Reading a Minibinder Interface on an Ant RGS Domain-Containing Protein

One phenylalanine gives this site its character: an aromatic side chain on a target helix, with several of the binder's side chains gathered against it. The target is an RGS domain-containing protein from Myrmicinae, a subfamily of ants, and the sequence shown may be one domain of it. The binder is a minibinder of 91 residues. All structures and outcomes here are computed predictions; none is a measured affinity.

The target sequence: MSLSNQMFKCDCIKTNNLTKDELNRITDDVNKALIDSKGNELFESYLSQFKFLDGLVSLRLYNTCSEILNEKQNRSSQSNLSEEALESLITKVKMIKKTIEEEDITAIDFHIMSDLNKALEAKNKEKLLGVLERIKEECQNSLRDLHQNFRCYVLKK

The starting binder: MSEEKKERIFEKWVRRAYEKKNGKVSPSEAALIVQNTGVSLDVAERVLRRFIDPRSVDLVIRAMKRLEENGIPRILDLETLEELIREIERE

The two are predicted to dock like this:
């Protein structure tokens, strides 16, 4: 009958071990769903199960940017990055650039791409991290509507 | 080799800007996309003619040639490109 019945043949979205209070907390808003590791995992499973490909790419890009930001911002408060650490950051940002160019990520407009390219030209830690923060925020914003659908789905199960 | 990939990326960004702004891609925004993708001016002209008017295409091409002639290799911000386009228009 419905497309949803075919898409739920496997038990990929596992909420049975969670209380209603935990489900409400995890899905309260898009930010809380993304920050909480369980909420992030459930949201990804939802996007994958229902084949929201734009959303899935946006979520994965958000997670990649968040991981880099947490690693590079927290490891050093000094302005003097080692050459290895800066080159590692540049390599990771180049991979993000390639992802955005190859995937059709509607959350990212060209002005952000221009700032990313300028940050790569400058090889500047603060500019690179700043653009990653903007990319992360745009991905989060783009997921707002899908998150509302996700919350309704999870709470009605 | 990579010229075909540059053209595809360039057209993608131009098309997205065109669709997002109800068909109003400014010469300065087009110029910014040329700088960021590195397409040749022949490719830029050919692709842009499909999306914006001939006068605007001419302004973009003249702006890019001006930057090349002055040895400006870096990607400029949109406001700087807007100023350059206005200067060219007054000529």
């Amino acid at each position: 009958m419905s497309l949803s019945n075919q898409m739920f043949k496997c038990d990929c979205i596992k909420t049975n071990n969670l209380t209603k209070d935990e489900l409400n907390r995890i899905t309260d808003d898009v930010n809380k769903a993304l920050i909480d590791s369980k909420g992030n995992e459930l949201f990804e499973s939802y996007l994958s199960q229902f084949k929201f490909l734009d959303g899935l790419v946006s979520l994965r890009l958000y997670n990649t940017c968040s991981e880099i930001l947490n690693e590079k911002q927290n490891r050093s408060s000094q302005s003097n990055l080692s050459e290895e650490a800066l080159e590692s950051l540049i390599t990771k940002v180049k991979m993000i650039k390639k992802t955005i160019e190859e995937e059709d990520i509607t959350a990212i407009d060209f002005h952000i791409m221009s700032d990313l390219n300028k940050a790569l030209e400058a090889k500047n830690k603060e500019k690179l991290l700043g653009v990653l923060e903007r990319i992360k925020e745009e991905c989060q914003n783009s997921l707002r509507d899908l998150h509302q659908n996700f919350r309704c789905y999870v709470l009605k199960k | 080799m990579s010229e075909e990939k540059k053209e595809r990326i360039f057209e993608k960004w131009v098309r997205r800007a065109y669709e997002k702004k109800n068909g109003k891609v400014s010469p300065s925004e087009a110029a910014l996309i040329v700088q960021n993708t590195g397409v040749s001016l022949d490719v830029a002209e050919r692709v842009l003619r499909r999306f914006i008017d001939p006068r605007s295409v001419d302004l973009v091409i003249r702006a890019m040639k001006r930057l090349e002639e002055n040895g400006i290799p870096r990607i400029l911000d949109l406001e700087t490109l807007e100023e350059l386009i206005r200067e060219i228009e007054r000529e």

That phenylalanine is the target's F110. In the starting model, the binder's W13 on helix 1 and its L32, I33 and N36 on helix 2 all contact it. Around it lie the target's I100 and M113, which are greasy, S114 and N117, which are polar, and the charged E101, D104, K118 and E121. The binder's helix 1 also carries K5, in a salt bridge with the target's E102, and K12, whose side chain hydrogen-bonds to the target's backbone at I100 and E101. A binder loop brings I75 to the target's N117, K118 and E121. Each variant below is built on the best design so far and compared with it.

Could N to H at position 36, together with P to T at position 73, cost the binder some of its grip on the target? In the starting design, the binder's N36 sits against the target's F110 and S114 and hydrogen-bonds to S114 and N117. P73, in a binder loop, has no steady contact with the target.

Result: Yes, the predicted grip loosens by a large margin, and the starting design stays the best so far. The model no longer places the binder with confidence, so there are no new contacts to read. Histidine is bulkier than asparagine and may not suit this polar pocket, but with two substitutions made together, neither can be blamed alone.

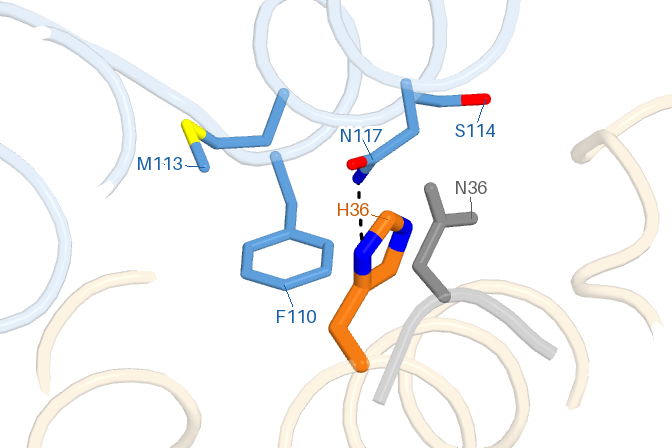
The N to H substitution at binder position 36, old side chain gray and new one orange, with the target's F110, M113, S114 and N117 in blue. Here and below, any dashes link polar atoms that lie close in one sampled model; a bond that most other predictions lack is treated as absent in the text.

Briefly: R to Q at position 16 and binding? The binder's R16, on helix 1, forms a salt bridge with the target's D104, and its side chain hydrogen-bonds to the target's backbone at I105, T106 and I108.

Result: Improves it, by a large predicted margin, and Q16 is carried forward in the new best design. The glutamine side chain hydrogen-bonds to the target's backbone at I108 and F110 instead. A likely reason is that an uncharged, polar side chain is enough to serve the backbone here. The contacts alone don't show why losing a salt bridge should help so much.

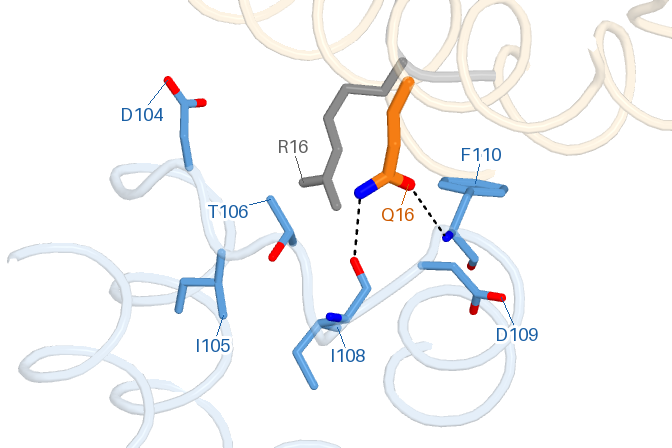
The R to Q substitution at binder position 16, with the target's D104, I105, T106, I108, D109 and F110.

Would I to Y at position 75 disrupt binding to the target? The binder's I75 lies in a loop, against the target's N117, K118 and E121.

Result: Yes, binding is predicted to be weaker, and the design with Q16 remains the best so far. Tyrosine keeps all three neighbors, yet the binder's N36 loses its hydrogen bond to the target's S114. Perhaps the larger aromatic ring fits only at the expense of that nearby polar contact.

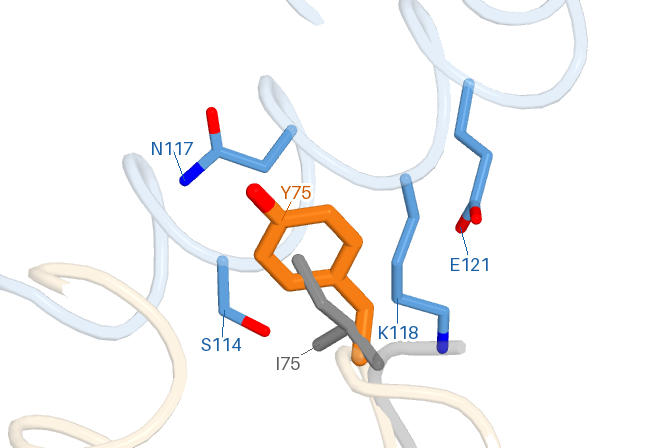
The I to Y substitution at binder position 75, with the target's S114, N117, K118 and E121.

Now take N to H at position 36 by itself: would it be a gain or a loss for binding to the target? The binder's N36 still touches F110 and S114 on the target and hydrogen-bonds to S114 and N117.

Result: A loss, and a large one by prediction, so N36 stays. Once more the model finds no placement it can trust. This time the substitution stands alone, so the drop belongs to it. The likely reason is that histidine's bulkier ring is a poor replacement for a compact side chain between a phenylalanine and two polar residues.

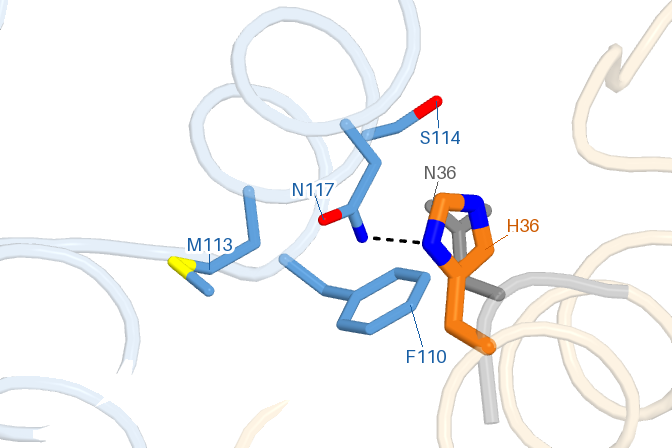
The single N to H substitution at binder position 36, with the target's F110, M113, S114 and N117.

Can you tell me, is the E to D variant at position 29 better, worse, or the same as the best design so far? The binder's E29, on helix 2, only grazes the target's H111.

Result: About the same, as predicted, and E29 is kept. The aspartate makes the same light contact with H111. Both side chains are acidic, so the charge near the histidine is preserved, which probably explains why so little changes.

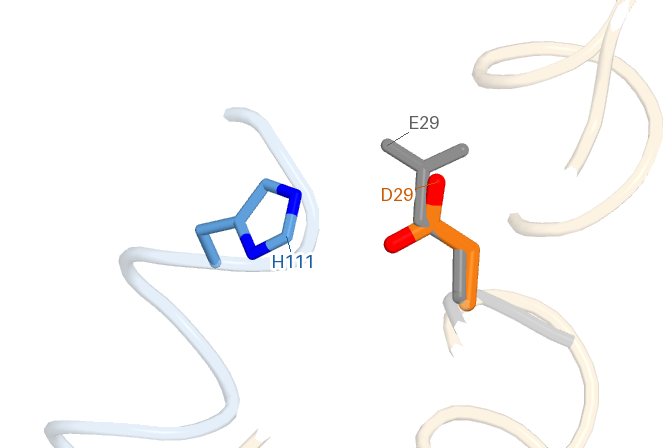
The E to D substitution at binder position 29, with the target's H111.

Could I to T at position 33 cost the binder some of its grip on the target? The binder's I33, on helix 2, rests against the target's F110.

Result: Yes, the grip is predicted to loosen greatly, and I33 stays. The threonine makes only slight contact with F110. It is smaller and more polar than isoleucine, so it probably offers the aromatic ring too little greasy surface.

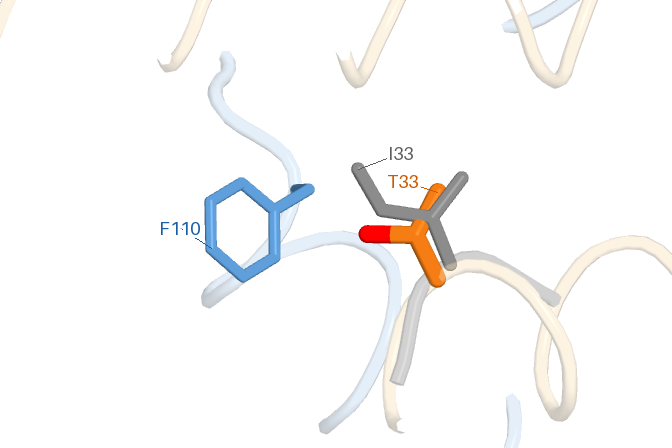
The I to T substitution at binder position 33, with the target's F110.

Briefly: K to D at position 24 with I to Y at position 75, and binding? The binder's K24 is in a loop and has no steady contact with the target. I75 touches the target's N117, K118 and E121.

Result: Impairs it, by prediction, and neither substitution is kept. D24 still finds no steady partner. Y75 now holds only N117, and N36 again loses its hydrogen bond to the target's S114. Tyrosine at 75 is also predicted to be worse alone, so its size may matter here too; what D24 adds can't be separated.

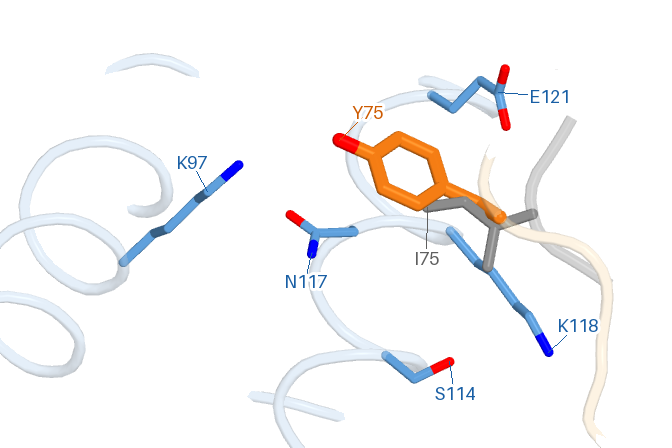
The I to Y substitution at binder position 75, in the variant that also changes position 24, with the target's K97, S114, N117, K118 and E121.

Would E to Q at position 29 disrupt binding to the target? The binder's E29 makes its light contact with the target's H111.

Result: Yes, binding is predicted to weaken, and E29 stays. The glutamine grazes H111 just as the glutamate does, so the contacts don't explain the drop. Glutamine is close to glutamate in size but has no charge, which suggests that the negative charge itself is useful.

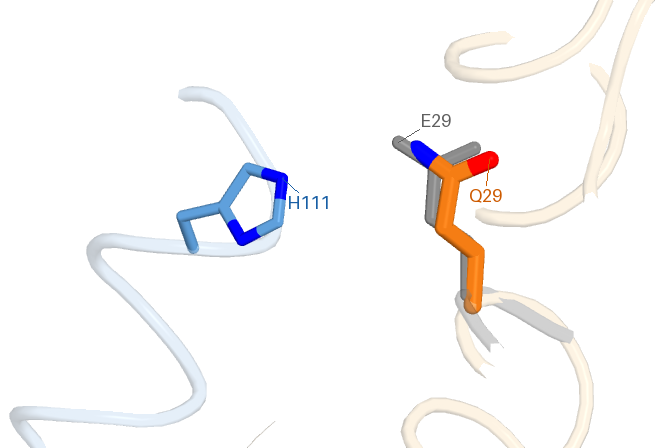
The E to Q substitution at binder position 29, with the target's H111.

And E to G at the same position 29: would it be a gain or a loss for binding to the target? The side chain at stake is again E29, lightly touching the target's H111.

Result: A loss, by prediction, and the best design is unchanged. Glycine has no steady contact with the target, and the binder's N36 loses its hydrogen bond to S114. The missing acid is a likely factor, as with glutamine, though glycine also removes the whole side chain and can loosen a helix.

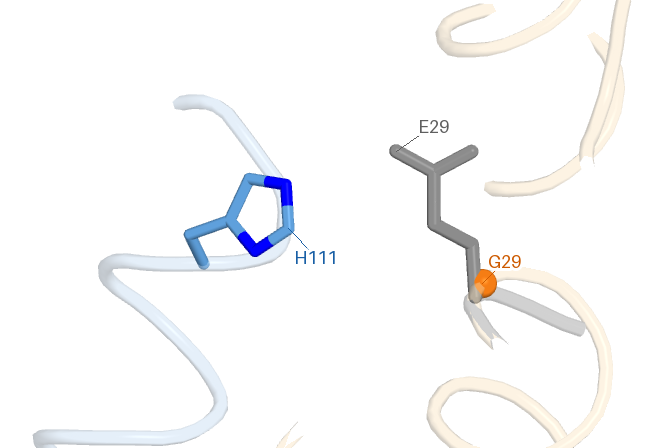
The E to G substitution at binder position 29, with the target's H111.

Is the L to F variant at position 76 better, worse, or the same as the best design so far? The binder's L76 is in a loop, and its backbone hydrogen-bonds to the target's K118.

Result: Worse, by a large predicted margin, and L76 is kept. Yet F76 gains much: it touches the target's S114, N117, K118 and E121, and the binder's D77 forms a salt bridge with K118. On helix 1, however, K12 loses its hydrogen bonds to the target's backbone at I100 and E101, and W13 leaves I100. The bulky ring may win its place by shifting the binder away from those contacts.

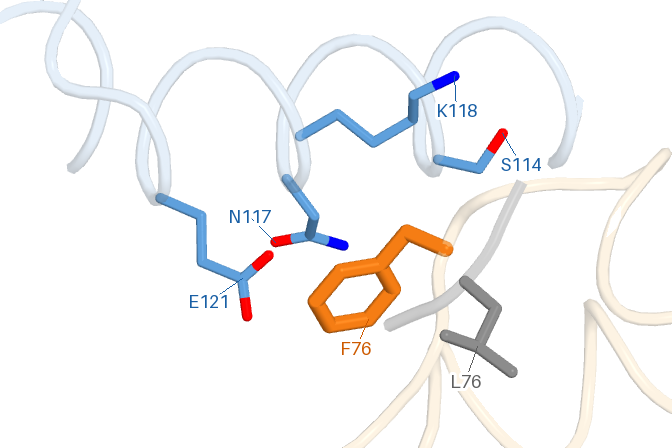
The L to F substitution at binder position 76, the old binder laid onto the new pose, with the target's S114, N117, K118 and E121.

Could I to L at position 9, together with A to M at position 17, cost the binder some of its grip on the target? Both are on the binder's helix 1. I9 lies against the target's E101, while A17 has no steady contact.

Result: No, the grip is predicted to tighten, and L9 and M17 join Q16 in the new best design. L9 stays against E101, and M17 reaches the target's F110. W13 gives up I100 and L32 gives up S114, so the gain isn't free. Added greasy surface at F110 is a plausible reason, but the two substitutions were never tested apart.

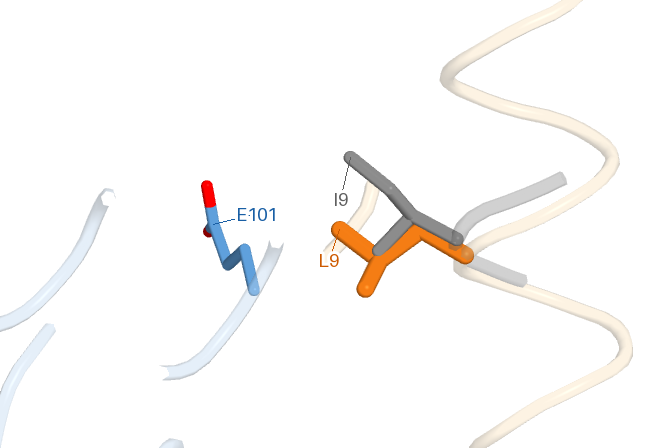
The I to L substitution at binder position 9, with the target's E101.

Briefly: W to N at position 13 with D to L at position 77, and binding? The binder's W13 now covers the target's D109, F110 and M113, and D77, in a loop, forms a salt bridge with K118.

Result: Impairs it, by a large predicted margin, and both old residues stay. The model can't settle on a pose. Asparagine lacks the broad aromatic surface of tryptophan, and leucine can't form a salt bridge; either loss could matter, and this pair doesn't say which weighs more.

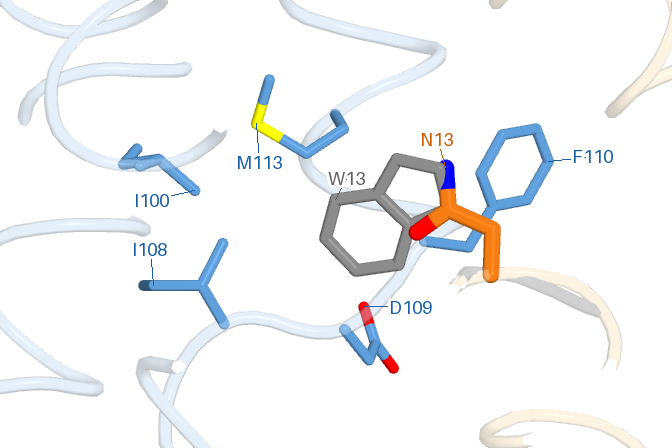
The W to N substitution at binder position 13, laid onto the earlier design's pose, with the target's I100, I108, D109, F110 and M113.

Would W to F at position 13, together with N to H at position 36, disrupt binding to the target? W13 touches the target's D109, F110 and M113; N36 touches F110 and S114 and hydrogen-bonds to S114 and N117.

Result: Yes, binding is predicted to be badly disrupted, and neither substitution is kept. F13 retains all three neighbors. H36 touches F110, S114 and N117 but hydrogen-bonds only to N117. Elsewhere, Q16 loses its bond to the backbone of F110, and I75 loses K118 and its own backbone's bond to E121. The two rings may fit less well than the originals, with the blame shared for now.

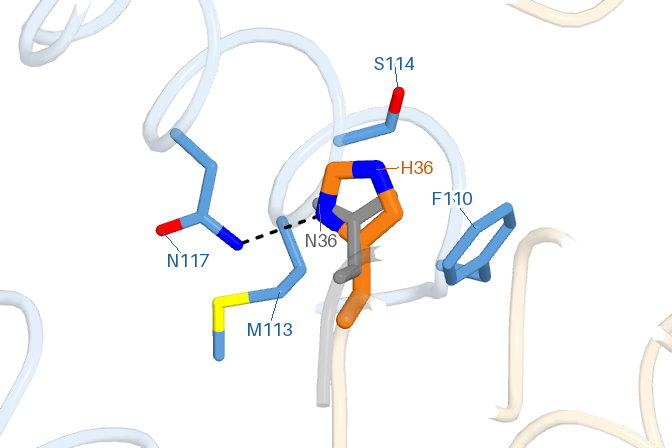
The N to H substitution at binder position 36, in the variant that also changes position 13, with the target's F110, M113, S114 and N117.

Would M to S at position 1, with N to H at position 36, be a gain or a loss for binding to the target? The binder's M1 only brushes the target's E101, and N36 has its usual place by F110, S114 and N117.

Result: A loss, by prediction, so M1 and N36 remain. S1 touches nothing steadily. H36 keeps both hydrogen bonds, and W13 regains I100, but I75 loses N117, K118 and its backbone's bond to E121. Histidine's bulk may be unsettling the neighboring loop, though the serine's share is unknown.

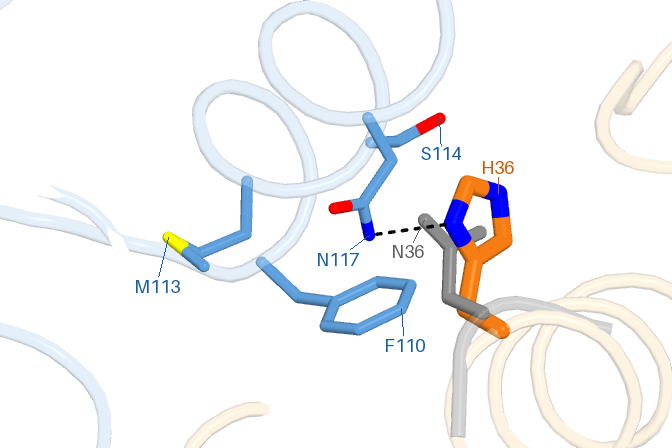
The N to H substitution at binder position 36, in the variant that also changes position 1, with the target's F110, M113, S114 and N117.

Is the W to F variant at position 13, on its own, better, worse, or the same as the best design so far? W13 lies against the target's D109, F110 and M113.

Result: Worse, by a large predicted margin, and W13 stays. F13 touches the same three residues, and the binder gains contacts at E101 and I105. But K12 loses the backbone of I100, Q16 that of I108, and N36 its bond to S114. Phenylalanine is aromatic but smaller, so tryptophan's extra size is probably what this position needs.

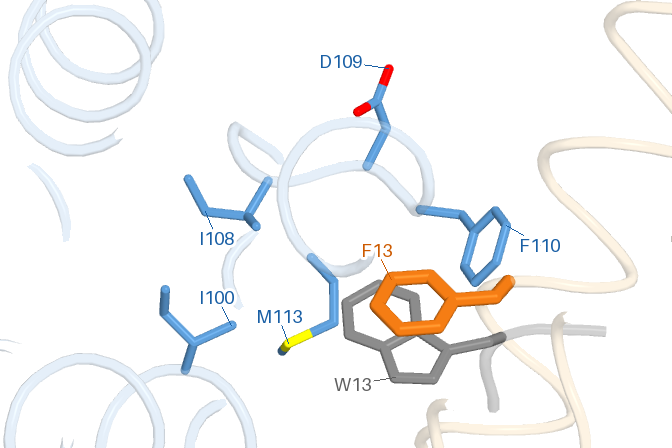
The W to F substitution at binder position 13, with the target's I100, I108, D109, F110 and M113.

The overall best is therefore the design carrying L9, Q16 and M17, predicted to be far better than the start.

The final binder: MSEEKKERLFEKWVRQMYEKKNGKVSPSEAALIVQNTGVSLDVAERVLRRFIDPRSVDLVIRAMKRLEENGIPRILDLETLEELIREIERE

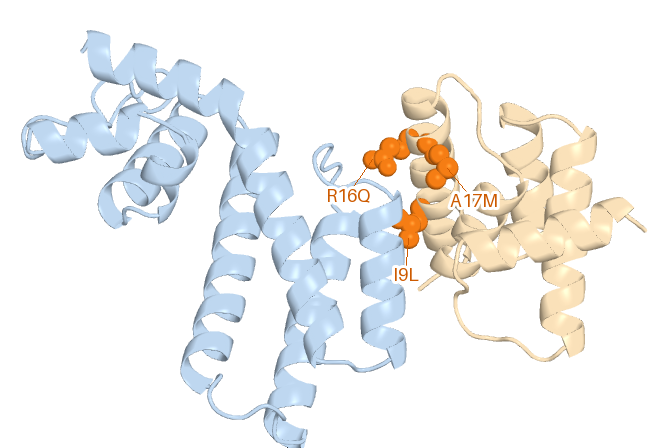
The whole final complex, target pale blue and binder pale orange, with the side chains that differ from the start shown as orange spheres.

What does this target want from a binder? The predictions favor a greasy cover over the target's F110: a full tryptophan at 13, since phenylalanine falls short, and isoleucine at 33, since threonine falls short. Methionine at 17 may add to that cover, but it is credited only jointly with leucine at 9. At 16, they favor neutral glutamine over arginine, bonding to the target's backbone. At 36, they favor compact, polar asparagine beside S114 and N117; histidine fares worse in every variant that carries it. At 75, isoleucine suits the loop better than tyrosine, and at 76, leucine suits it better than phenylalanine, even though the larger ring makes more contacts. At 29, near H111, an acid is favored, with glutamate and aspartate about equal. Aspartate at 77 pairs with K118, but its worth is untested alone. Above all, avoid bulk that gains one contact while pulling others loose.